Engineer: The target is the Sigma 54 modulation protein / S30EA ribosomal protein from Planctomycetota, possibly just one domain of it.

Target sequence: MAISVHARGIRMTESLKSWVETKLESAVSRLGHRGQSVRVLLFDENGPNRGGEDKACRVVVRMARNETLVVEDKDVHIHALVDRVCDRIALAIDRRAERRRAHR

Starting antibody Fv, with heavy (HC) and light (LC) chains each numbered sequentially: VH: QVHLVQSGSELKKPGASVKVSCKASGYTITKYNIKWVRQAPGQGLEWMGWINTKTGEPAYAQGFTGRFVFSLDTSVDTAFLEISSLKTEDTGIYYCATSPPIDPDDDGYNLFALNVWGRGTLVTVSS VL: QSVLTQPPSASGTPGQSVNISCSGSSSNILENFVYWYQQLPGTAPKLLIYRDNNRPSGVPDRFSGSKSDTSASLAISGLRSEDEADYYCATLEGMSTDILFGGGTKLTVL

A model of the two together, with the target as the first chain:
Amino acid sequence: MAISVHARGIRMTESLKSWVETKLESAVSRLGHRGQSVRVLLFDENGPNRGGEDKACRVVVRMARNETLVVEDKDVHIHALVDRVCDRIALAIDRRAERRRAHR
Amino acid sequence: QVHLVQSGSELKKPGASVKVSCKASGYTITKYNIKWVRQAPGQGLEWMGWINTKTGEPAYAQGFTGRFVFSLDTSVDTAFLEISSLKTEDTGIYYCATSPPIDPDDDGYNLFALNVWGRGTLVTVSS
Amino acid sequence: QSVLTQPPSASGTPGQSVNISCSGSSSNILENFVYWYQQLPGTAPKLLIYRDNNRPSGVPDRFSGSKSDTSASLAISGLRSEDEADYYCATLEGMSTDILFGGGTKLTVL
Repeated sequence: MAISVHARGIRMTESLKSWVETKLESAVSRLGHRGQSVRVLLFDENGPNRGGEDKACRVVVRMARNETLVVEDKDVHIHALVDRVCDRIALAIDRRAERRRAHR
Repeated sequence: QVHLVQSGSELKKPGASVKVSCKASGYTITKYNIKWVRQAPGQGLEWMGWINTKTGEPAYAQGFTGRFVFSLDTSVDTAFLEISSLKTEDTGIYYCATSPPIDPDDDGYNLFALNVWGRGTLVTVSS
Repeated sequence: QSVLTQPPSASGTPGQSVNISCSGSSSNILENFVYWYQQLPGTAPKLLIYRDNNRPSGVPDRFSGSKSDTSASLAISGLRSEDEADYYCATLEGMSTDILFGGGTKLTVL
């Protein structure tokens, strides 16, 4: 499963990129062979006030049969942002798996 | 509340320049980025790009990287669009828009929903 | 170059339902949120639908959005004469911050 990390208006260090890739790999690990790709965009976004949230993250997980999972979020702290996005992705994957089992 | 007040209509000749304004009203312009959208007469909406109102850094859509300049003056809560070397095909309505929270609980999830628009500035370029 | 395709026109009679389609691709509609805008004659666009199927406060529930695969649809039930307007779908292109608008659909209420 290919993971690509993109940035706009945020300095993407090799350590940040590697950390993001590791967090995403863990978040999508349950997909196994059904996962096709994970694409991440990190960018600047103004929050509701001057000291508010100004980092944004959009993650697209592409799965078989043209199914996708899209999560967006923002935070003032990029590591907290990515952690929360990854938690939401992992939870969404688990919910899809539970629904499929319940219908069988 | 969050409002955008745009400058009035402009009539220009080819080769001139125009600078249209978009003033934030009811809030401080650095809270939300300003997006720019063009609509030629009888045509659809066309994305031009946006300016980060905290840093002043513009991002231009393809096709708008030349004669079009986004700028910002935070001291008067105003964003600007400047078009140089005007051509007749630049005739149209120029909108500014922004993306404040739509619902108090939806903060951060509506980054590209254009839910507040200026009324538009008609720019007419004719010889 | 990516294009969002909408029918150039649609029509219905008061009280009927109409669907306006928006066809895109895997790099836009499939992978990004879809938005819908209403533009009444002589006015600025107004947001109708965000994040595929959510309505802002003040938008009647007879407007609904849906998405399947690389296509999106705006449904308008209980048509009224005031619904006569241009309707635009929009999404993001790829992993960018660039909005891609559909060509627009002129809705006539007969």

Analyst: Every structure and outcome here is a prediction, and none rests on a binding measurement.

Engineer: What does HC p.Gly108Trp do?

Analyst: The mutant comes out level with the parent sequence in the prediction. In CDR-H3, Gly108 only grazes target Lys74, whereas tryptophan rests against target Val71. HC Asp107 gains a backbone hydrogen bond to target Arg88, and HC Tyr109 shifts from target Glu72 to Lys74. The bulk seems to rearrange contacts without a net benefit, so the swap is dropped.

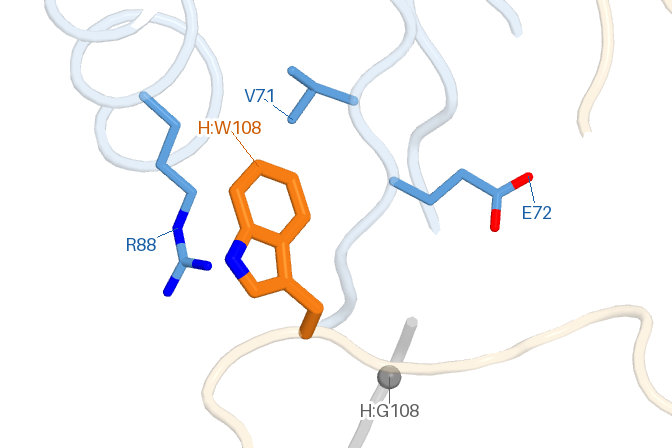
HC p.Gly108Trp near target Val71, Glu72 and Arg88, with the old binder overlaid on the new pose, the old side chain gray, the new one orange and target residues blue. These views use one predicted model apiece and draw its polar contacts as dashes; the description keeps to bonds found in a majority of the models.

Engineer: And HC p.Asp107Glu/LC p.Phe33Trp?

Analyst: Predicted binding is essentially unchanged. HC Asp107 sits near the like charge of target Glu53, while glutamate loses that encounter and just brushes target Arg88. In CDR-L1, tryptophan covers target Val70 and Glu72 as phenylalanine does. HC Lys54 gains a hydrogen bond to the target Gly52 backbone, but LC Asp69 loses one to target Asn66. Neither swap is kept.

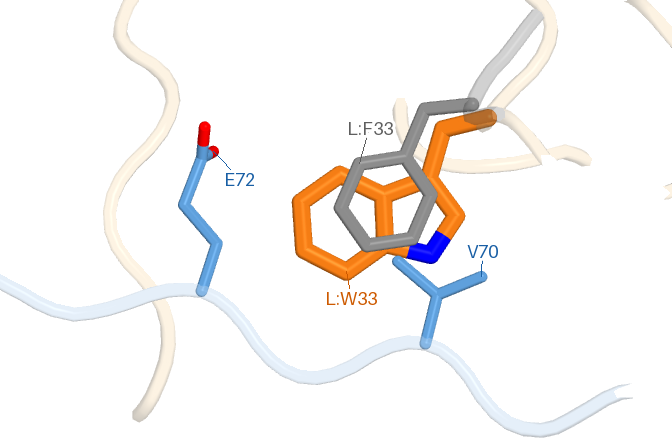
LC p.Phe33Trp with target Val70 and Glu72.

Engineer: How does LC p.Thr97Leu fare?

Analyst: It roughly ties with the parent sequence in the prediction. Thr97, in CDR-L3, lies against Phe43 on a target strand, and leucine reaches Arg8 and Leu41 as well. However, LC Ser96 loses its backbone hydrogen bond to target Arg58, which may cancel the extra packing. Threonine stays.

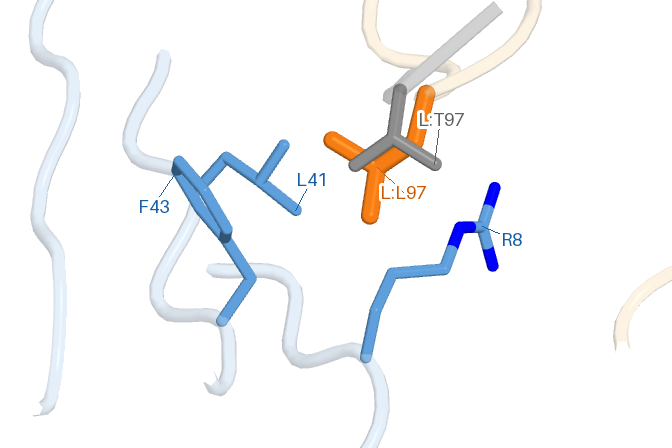
LC p.Thr97Leu with target Arg8, Leu41 and Phe43.

Engineer: What about LC p.Thr97Ile?

Analyst: This mutant is predicted to bind more tightly, and it becomes the parent sequence. Isoleucine meets target Phe43 just as threonine does, and HC Tyr109 picks up contact with target Lys74. Unlike leucine, isoleucine keeps threonine's branching close to the backbone. It plausibly preserves the local fit while offering the aromatic ring a wholly nonpolar surface.

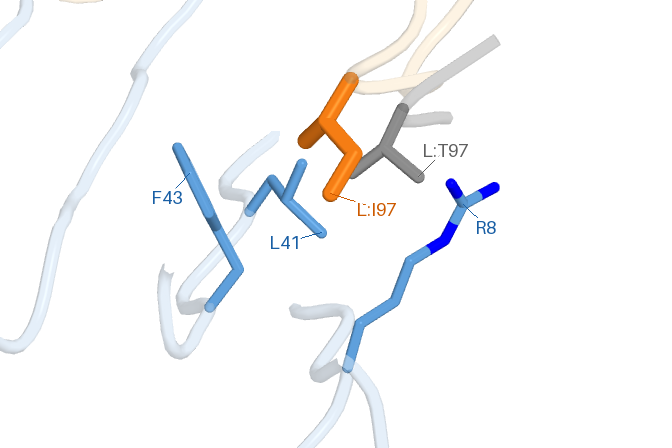
LC p.Thr97Ile with target Arg8, Leu41 and Phe43.

Engineer: What happens with HC p.Glu57Met/LC p.Leu30Gly?

Analyst: It comes out far behind in the prediction. In the parent sequence, HC Glu57 in CDR-H2 has no lasting target contact, while LC Leu30 in CDR-L1 leans on target Asn66 and hydrogen-bonds through its backbone to Thr68. The mutant cannot be placed reliably on the target. Glycine removes the packing side chain and may loosen the loop, though the swaps cannot be judged separately. Both are discarded.

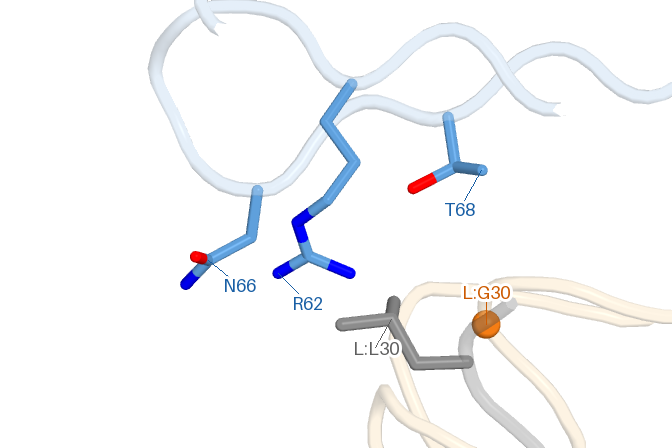
LC p.Leu30Gly with target Arg62, Asn66 and Thr68.

Engineer: And HC p.Trp50Leu/LC p.Gly94Thr?

Analyst: Much weaker binding is predicted, so the parent sequence stands. HC Trp50 in CDR-H2 lies against target Glu45, and LC Gly94 in CDR-L3 skims target Arg39 and Arg58. The mutant has no dependable binding arrangement to inspect. Leucine may leave a gap where the ring sits, or threonine may crowd a turn that suits glycine.

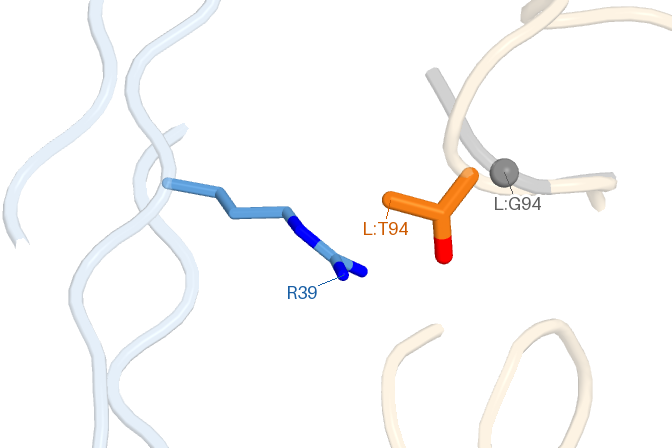
LC p.Gly94Thr with target Arg39.

Engineer: What does HC p.Asn52Gln give?

Analyst: The mutant falls far behind in the prediction and is set aside. Asn52, in CDR-H2, makes only slight contact with Asn46 in a target loop, yet with glutamine the placement of the antibody becomes uncertain. That light contact does not explain so large a loss. Perhaps the same amide on a longer arm no longer fits beside the loop.

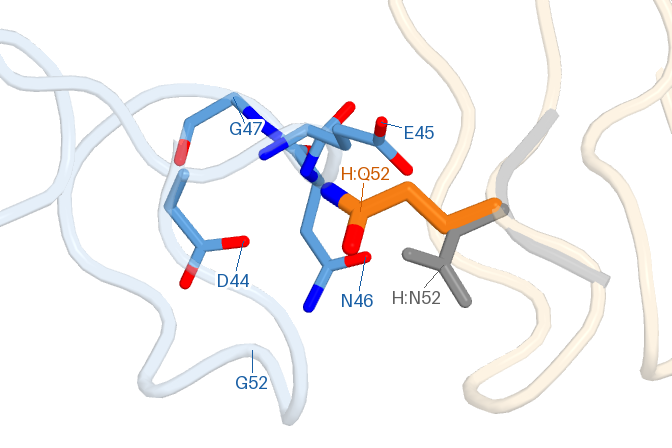
HC p.Asn52Gln overlaid on the parent sequence's pose, with target Asp44, Glu45, Asn46, Gly47 and Gly52.

Engineer: How about HC p.Ala59Gly/LC p.Glu31Arg?

Analyst: This pair is predicted to bind much more weakly and is not kept. HC Ala59 in CDR-H2 makes no persistent target contact. LC Glu31 in CDR-L1 forms salt bridges with target Arg39 and Arg62 and rests against Val60. No reliable complex emerges for the mutant. A positive charge facing those arginines is the likely problem, although the HC swap could contribute.

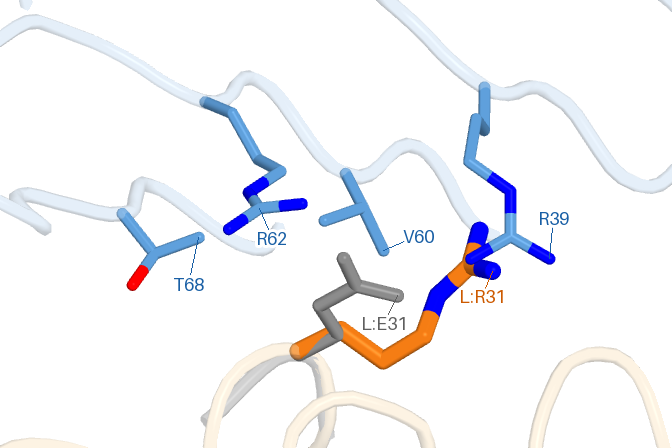
LC p.Glu31Arg overlaid on the parent sequence's pose, with target Arg39, Val60, Arg62 and Thr68.

Engineer: And HC p.Phe112Ile/LC p.Gly94Asn?

Analyst: The prediction puts it far behind, and both swaps are dropped. HC Phe112 in CDR-H3 sits against target Phe43 and Glu72, while LC Gly94 lies lightly beside target Arg39 and Arg58. The mutant's docking is too uncertain to give new contacts. Isoleucine may be a poor substitute for a flat ring on Phe43, and asparagine, like threonine, may be awkward in glycine's place.

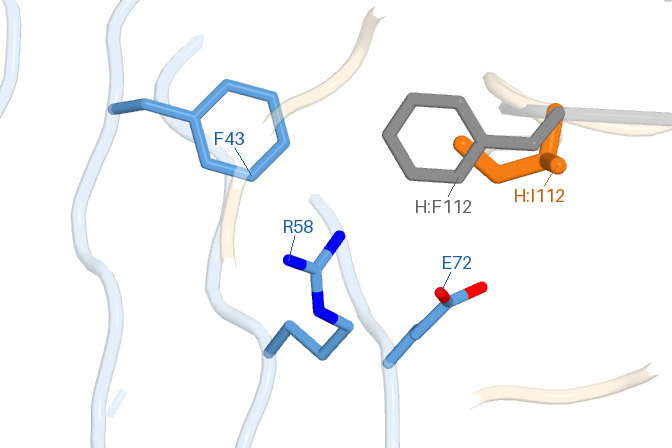
HC p.Phe112Ile overlaid on the parent sequence's pose, with target Phe43, Arg58 and Glu72.

Engineer: What comes of LC p.Leu30Ile/p.Arg51Ser?

Analyst: Predicted binding is far weaker, leaving the parent sequence in place. LC Leu30 holds target Asn66 and Thr68, whereas LC Arg51 in CDR-L2 only skirts target Glu72. The mutant finds no convincing position. Leucine's particular shape may matter, or arginine may provide useful attraction to the glutamate despite little direct contact.

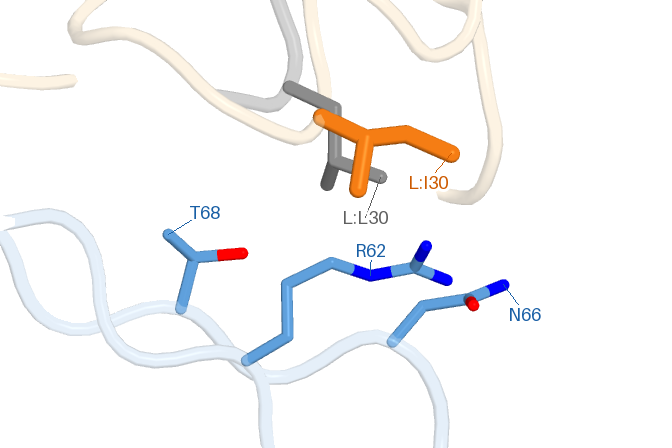
LC p.Leu30Ile with target Arg62, Asn66 and Thr68.

Engineer: What about LC p.Ile97Glu?

Analyst: It comes out behind in the prediction. Glutamate keeps isoleucine's contact with target Phe43 and adds a salt bridge to target Arg8. That bridge apparently does not repay the cost of drawing a charge out of water and setting it against an aromatic ring. Isoleucine stays.

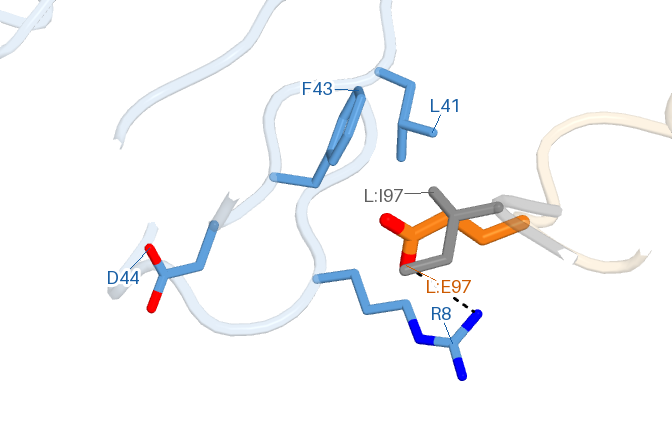
LC p.Ile97Glu with target Arg8, Leu41, Phe43 and Asp44.

Engineer: And HC p.Phe112Ser/LC p.Arg51Gly?

Analyst: The mutant is predicted to bind far more weakly and is discarded. It gives up the HC Phe112 ring that meets target Phe43 and Glu72, along with the LC arginine near Glu72, and its position on the target is unresolved. Such small replacements probably leave this surface uncovered, but the share of each is unknown.

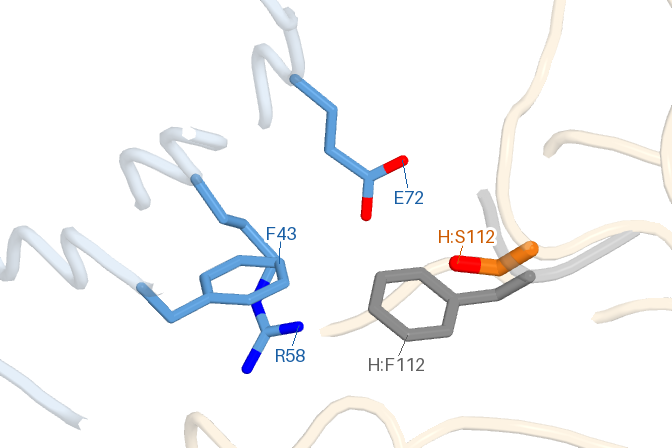
HC p.Phe112Ser overlaid on the parent sequence's pose, with target Phe43, Arg58 and Glu72.

Engineer: How does HC p.Glu57Asp/LC p.Leu30Ala do?

Analyst: It lands far behind in the prediction, so neither swap carries forward. HC position 57 keeps its charge and has no stable target contact to lose, while alanine trims the LC leucine that meets target Asn66. No trustworthy complex results. Large losses accompany glycine, isoleucine and alanine at LC position 30, which suggests that leucine matters, though each comes with another swap.

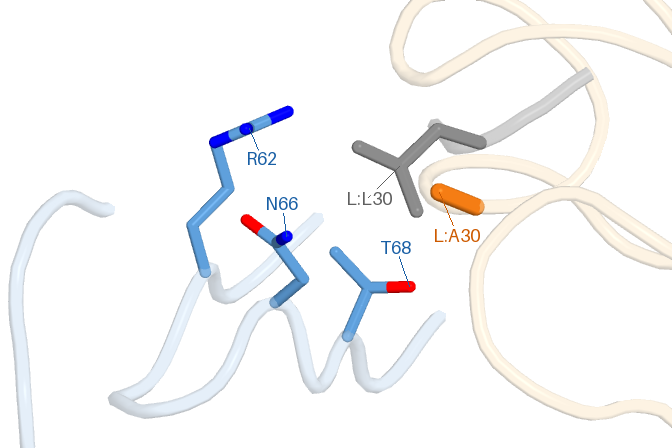
LC p.Leu30Ala with target Arg62, Asn66 and Thr68.

Engineer: What does HC p.Trp50Arg/LC p.Ile97Val do?

Analyst: It comes out ahead in the prediction and becomes the parent sequence. HC position 50 trades tryptophan's packing against target Glu45 for a salt bridge to Asp44. LC Val97 keeps contact with target Phe43 and adds Arg8, while HC Leu111 loses touch with Phe43. Arginine plausibly suits this acidic stretch, and valine remains nonpolar and branched near the backbone. Either or both could supply the gain.

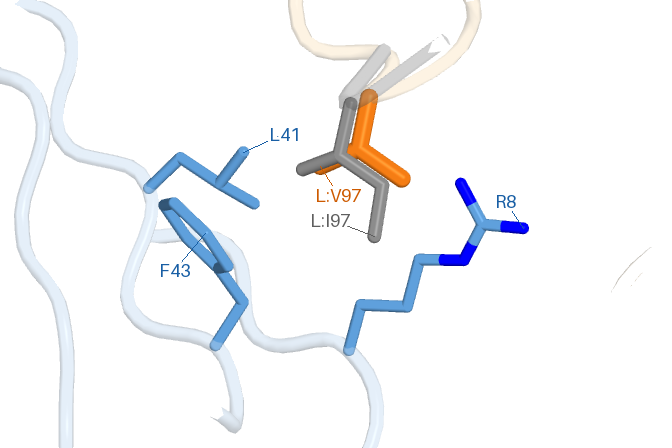
LC p.Ile97Val with target Arg8, Leu41 and Phe43.

Engineer: And HC p.Arg50Ile/LC p.Ser96Asn?

Analyst: Binding is predicted to be much weaker, and the pair is dropped. HC Ile50 loses the salt bridge to target Asp44 and makes no consistent contact instead. In CDR-L3, Ser96 hydrogen-bonds through its backbone to target Arg58, whereas asparagine only brushes Arg8 and Arg58. HC Lys31 also comes away from target Pro48, and HC Leu111 from Ala56. Losing polar anchors on both chains probably loosens the whole fit.

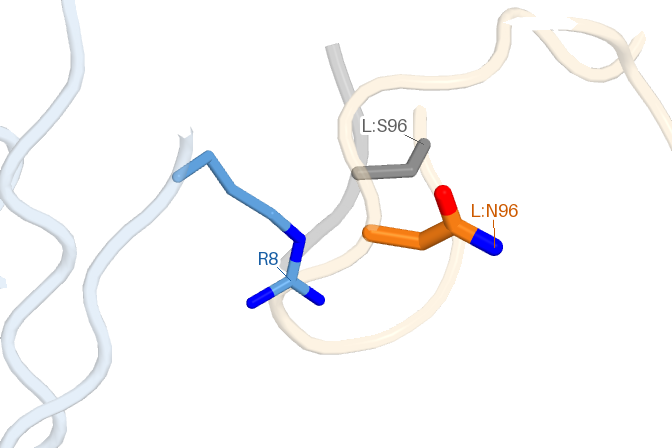
LC p.Ser96Asn with target Arg8.

Engineer: What about HC p.Lys31Gly/p.Tyr109Asn?

Analyst: The mutant is predicted to bind more tightly, and both swaps are kept. In CDR-H1, Lys31 lies along target Pro48 and Asn49, while glycine makes a backbone-to-backbone hydrogen bond with Gly47. In CDR-H3, Tyr109 rests on target Lys74, while asparagine hydrogen-bonds to Asp73.

Elsewhere, HC Lys35 gains a salt bridge to target Glu45, HC Leu111 moves from Glu45 back to Phe43, and LC Asn32 settles against target Arg58. Hydrogen bonds from LC Asp69 to target Asn66 and from the LC Gly94 backbone to target Arg58 are lost. The smaller residues may let the heavy chain seat more closely, but the credit belongs to the pair.

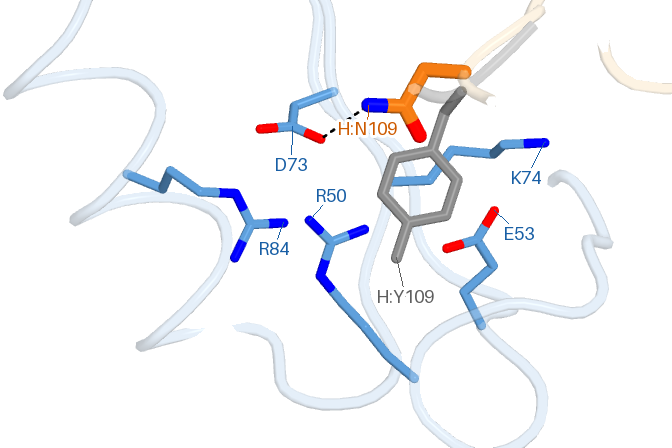
HC p.Tyr109Asn with target Arg50, Glu53, Asp73, Lys74 and Arg84.

Engineer: Which design is best overall?

Analyst: That last mutant, which carries HC p.Lys31Gly/p.Trp50Arg/p.Tyr109Asn/LC p.Thr97Val. It comes out far ahead of the starting design in the prediction, with a confidently modelled interface.

Final sequence: VH: QVHLVQSGSELKKPGASVKVSCKASGYTITGYNIKWVRQAPGQGLEWMGRINTKTGEPAYAQGFTGRFVFSLDTSVDTAFLEISSLKTEDTGIYYCATSPPIDPDDDGNNLFALNVWGRGTLVTVSS VL: QSVLTQPPSASGTPGQSVNISCSGSSSNILENFVYWYQQLPGTAPKLLIYRDNNRPSGVPDRFSGSKSDTSASLAISGLRSEDEADYYCATLEGMSVDILFGGGTKLTVL

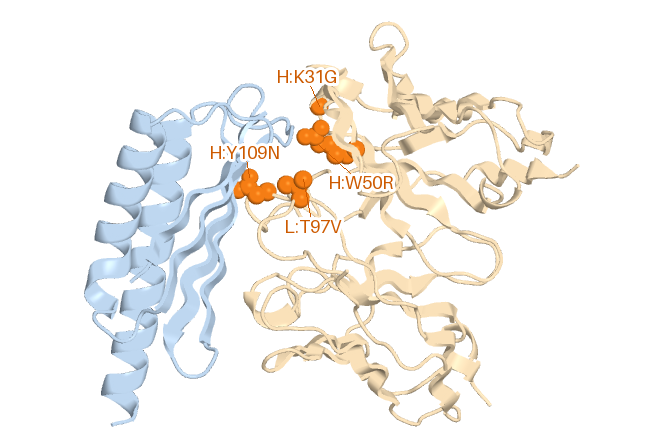
The whole final complex, with the target pale blue, the binder pale orange and side chains that differ from the start shown as orange spheres.

Engineer: What does this target want from a binder?

Analyst: The predictions favor nonpolar cover for the target's strands. HC Leu111, HC Phe112 and LC Val97 gather around target Phe43, with a nonpolar side chain branched near the backbone preferred at LC position 97. LC Met95 covers target His6 and Arg39 through Leu41, LC Phe33 covers Val70 and Glu72, and LC Leu30 meets Asn66 and Thr68.

They also favor matched charges: HC Arg50 and Lys35 facing target Asp44 and Glu45, and LC Glu31 facing target Arg39 and Arg62. Compact polar groups at HC Asn33, Asn52 and Thr53 hydrogen-bond to target Asn46, while HC Gly31 pairs with target Gly47 and HC Asn109 with target Asp73.

The clearest things to avoid are glutamine at HC position 52 and glutamate at LC position 97. On the less direct evidence of paired swaps, the predictions also disfavor reversing the charge of LC Glu31, putting leucine or isoleucine at HC position 50, and replacing LC Leu30, LC Gly94, LC Arg51 or HC Phe112. Extra bulk or an added salt bridge is not enough in itself to improve predicted binding.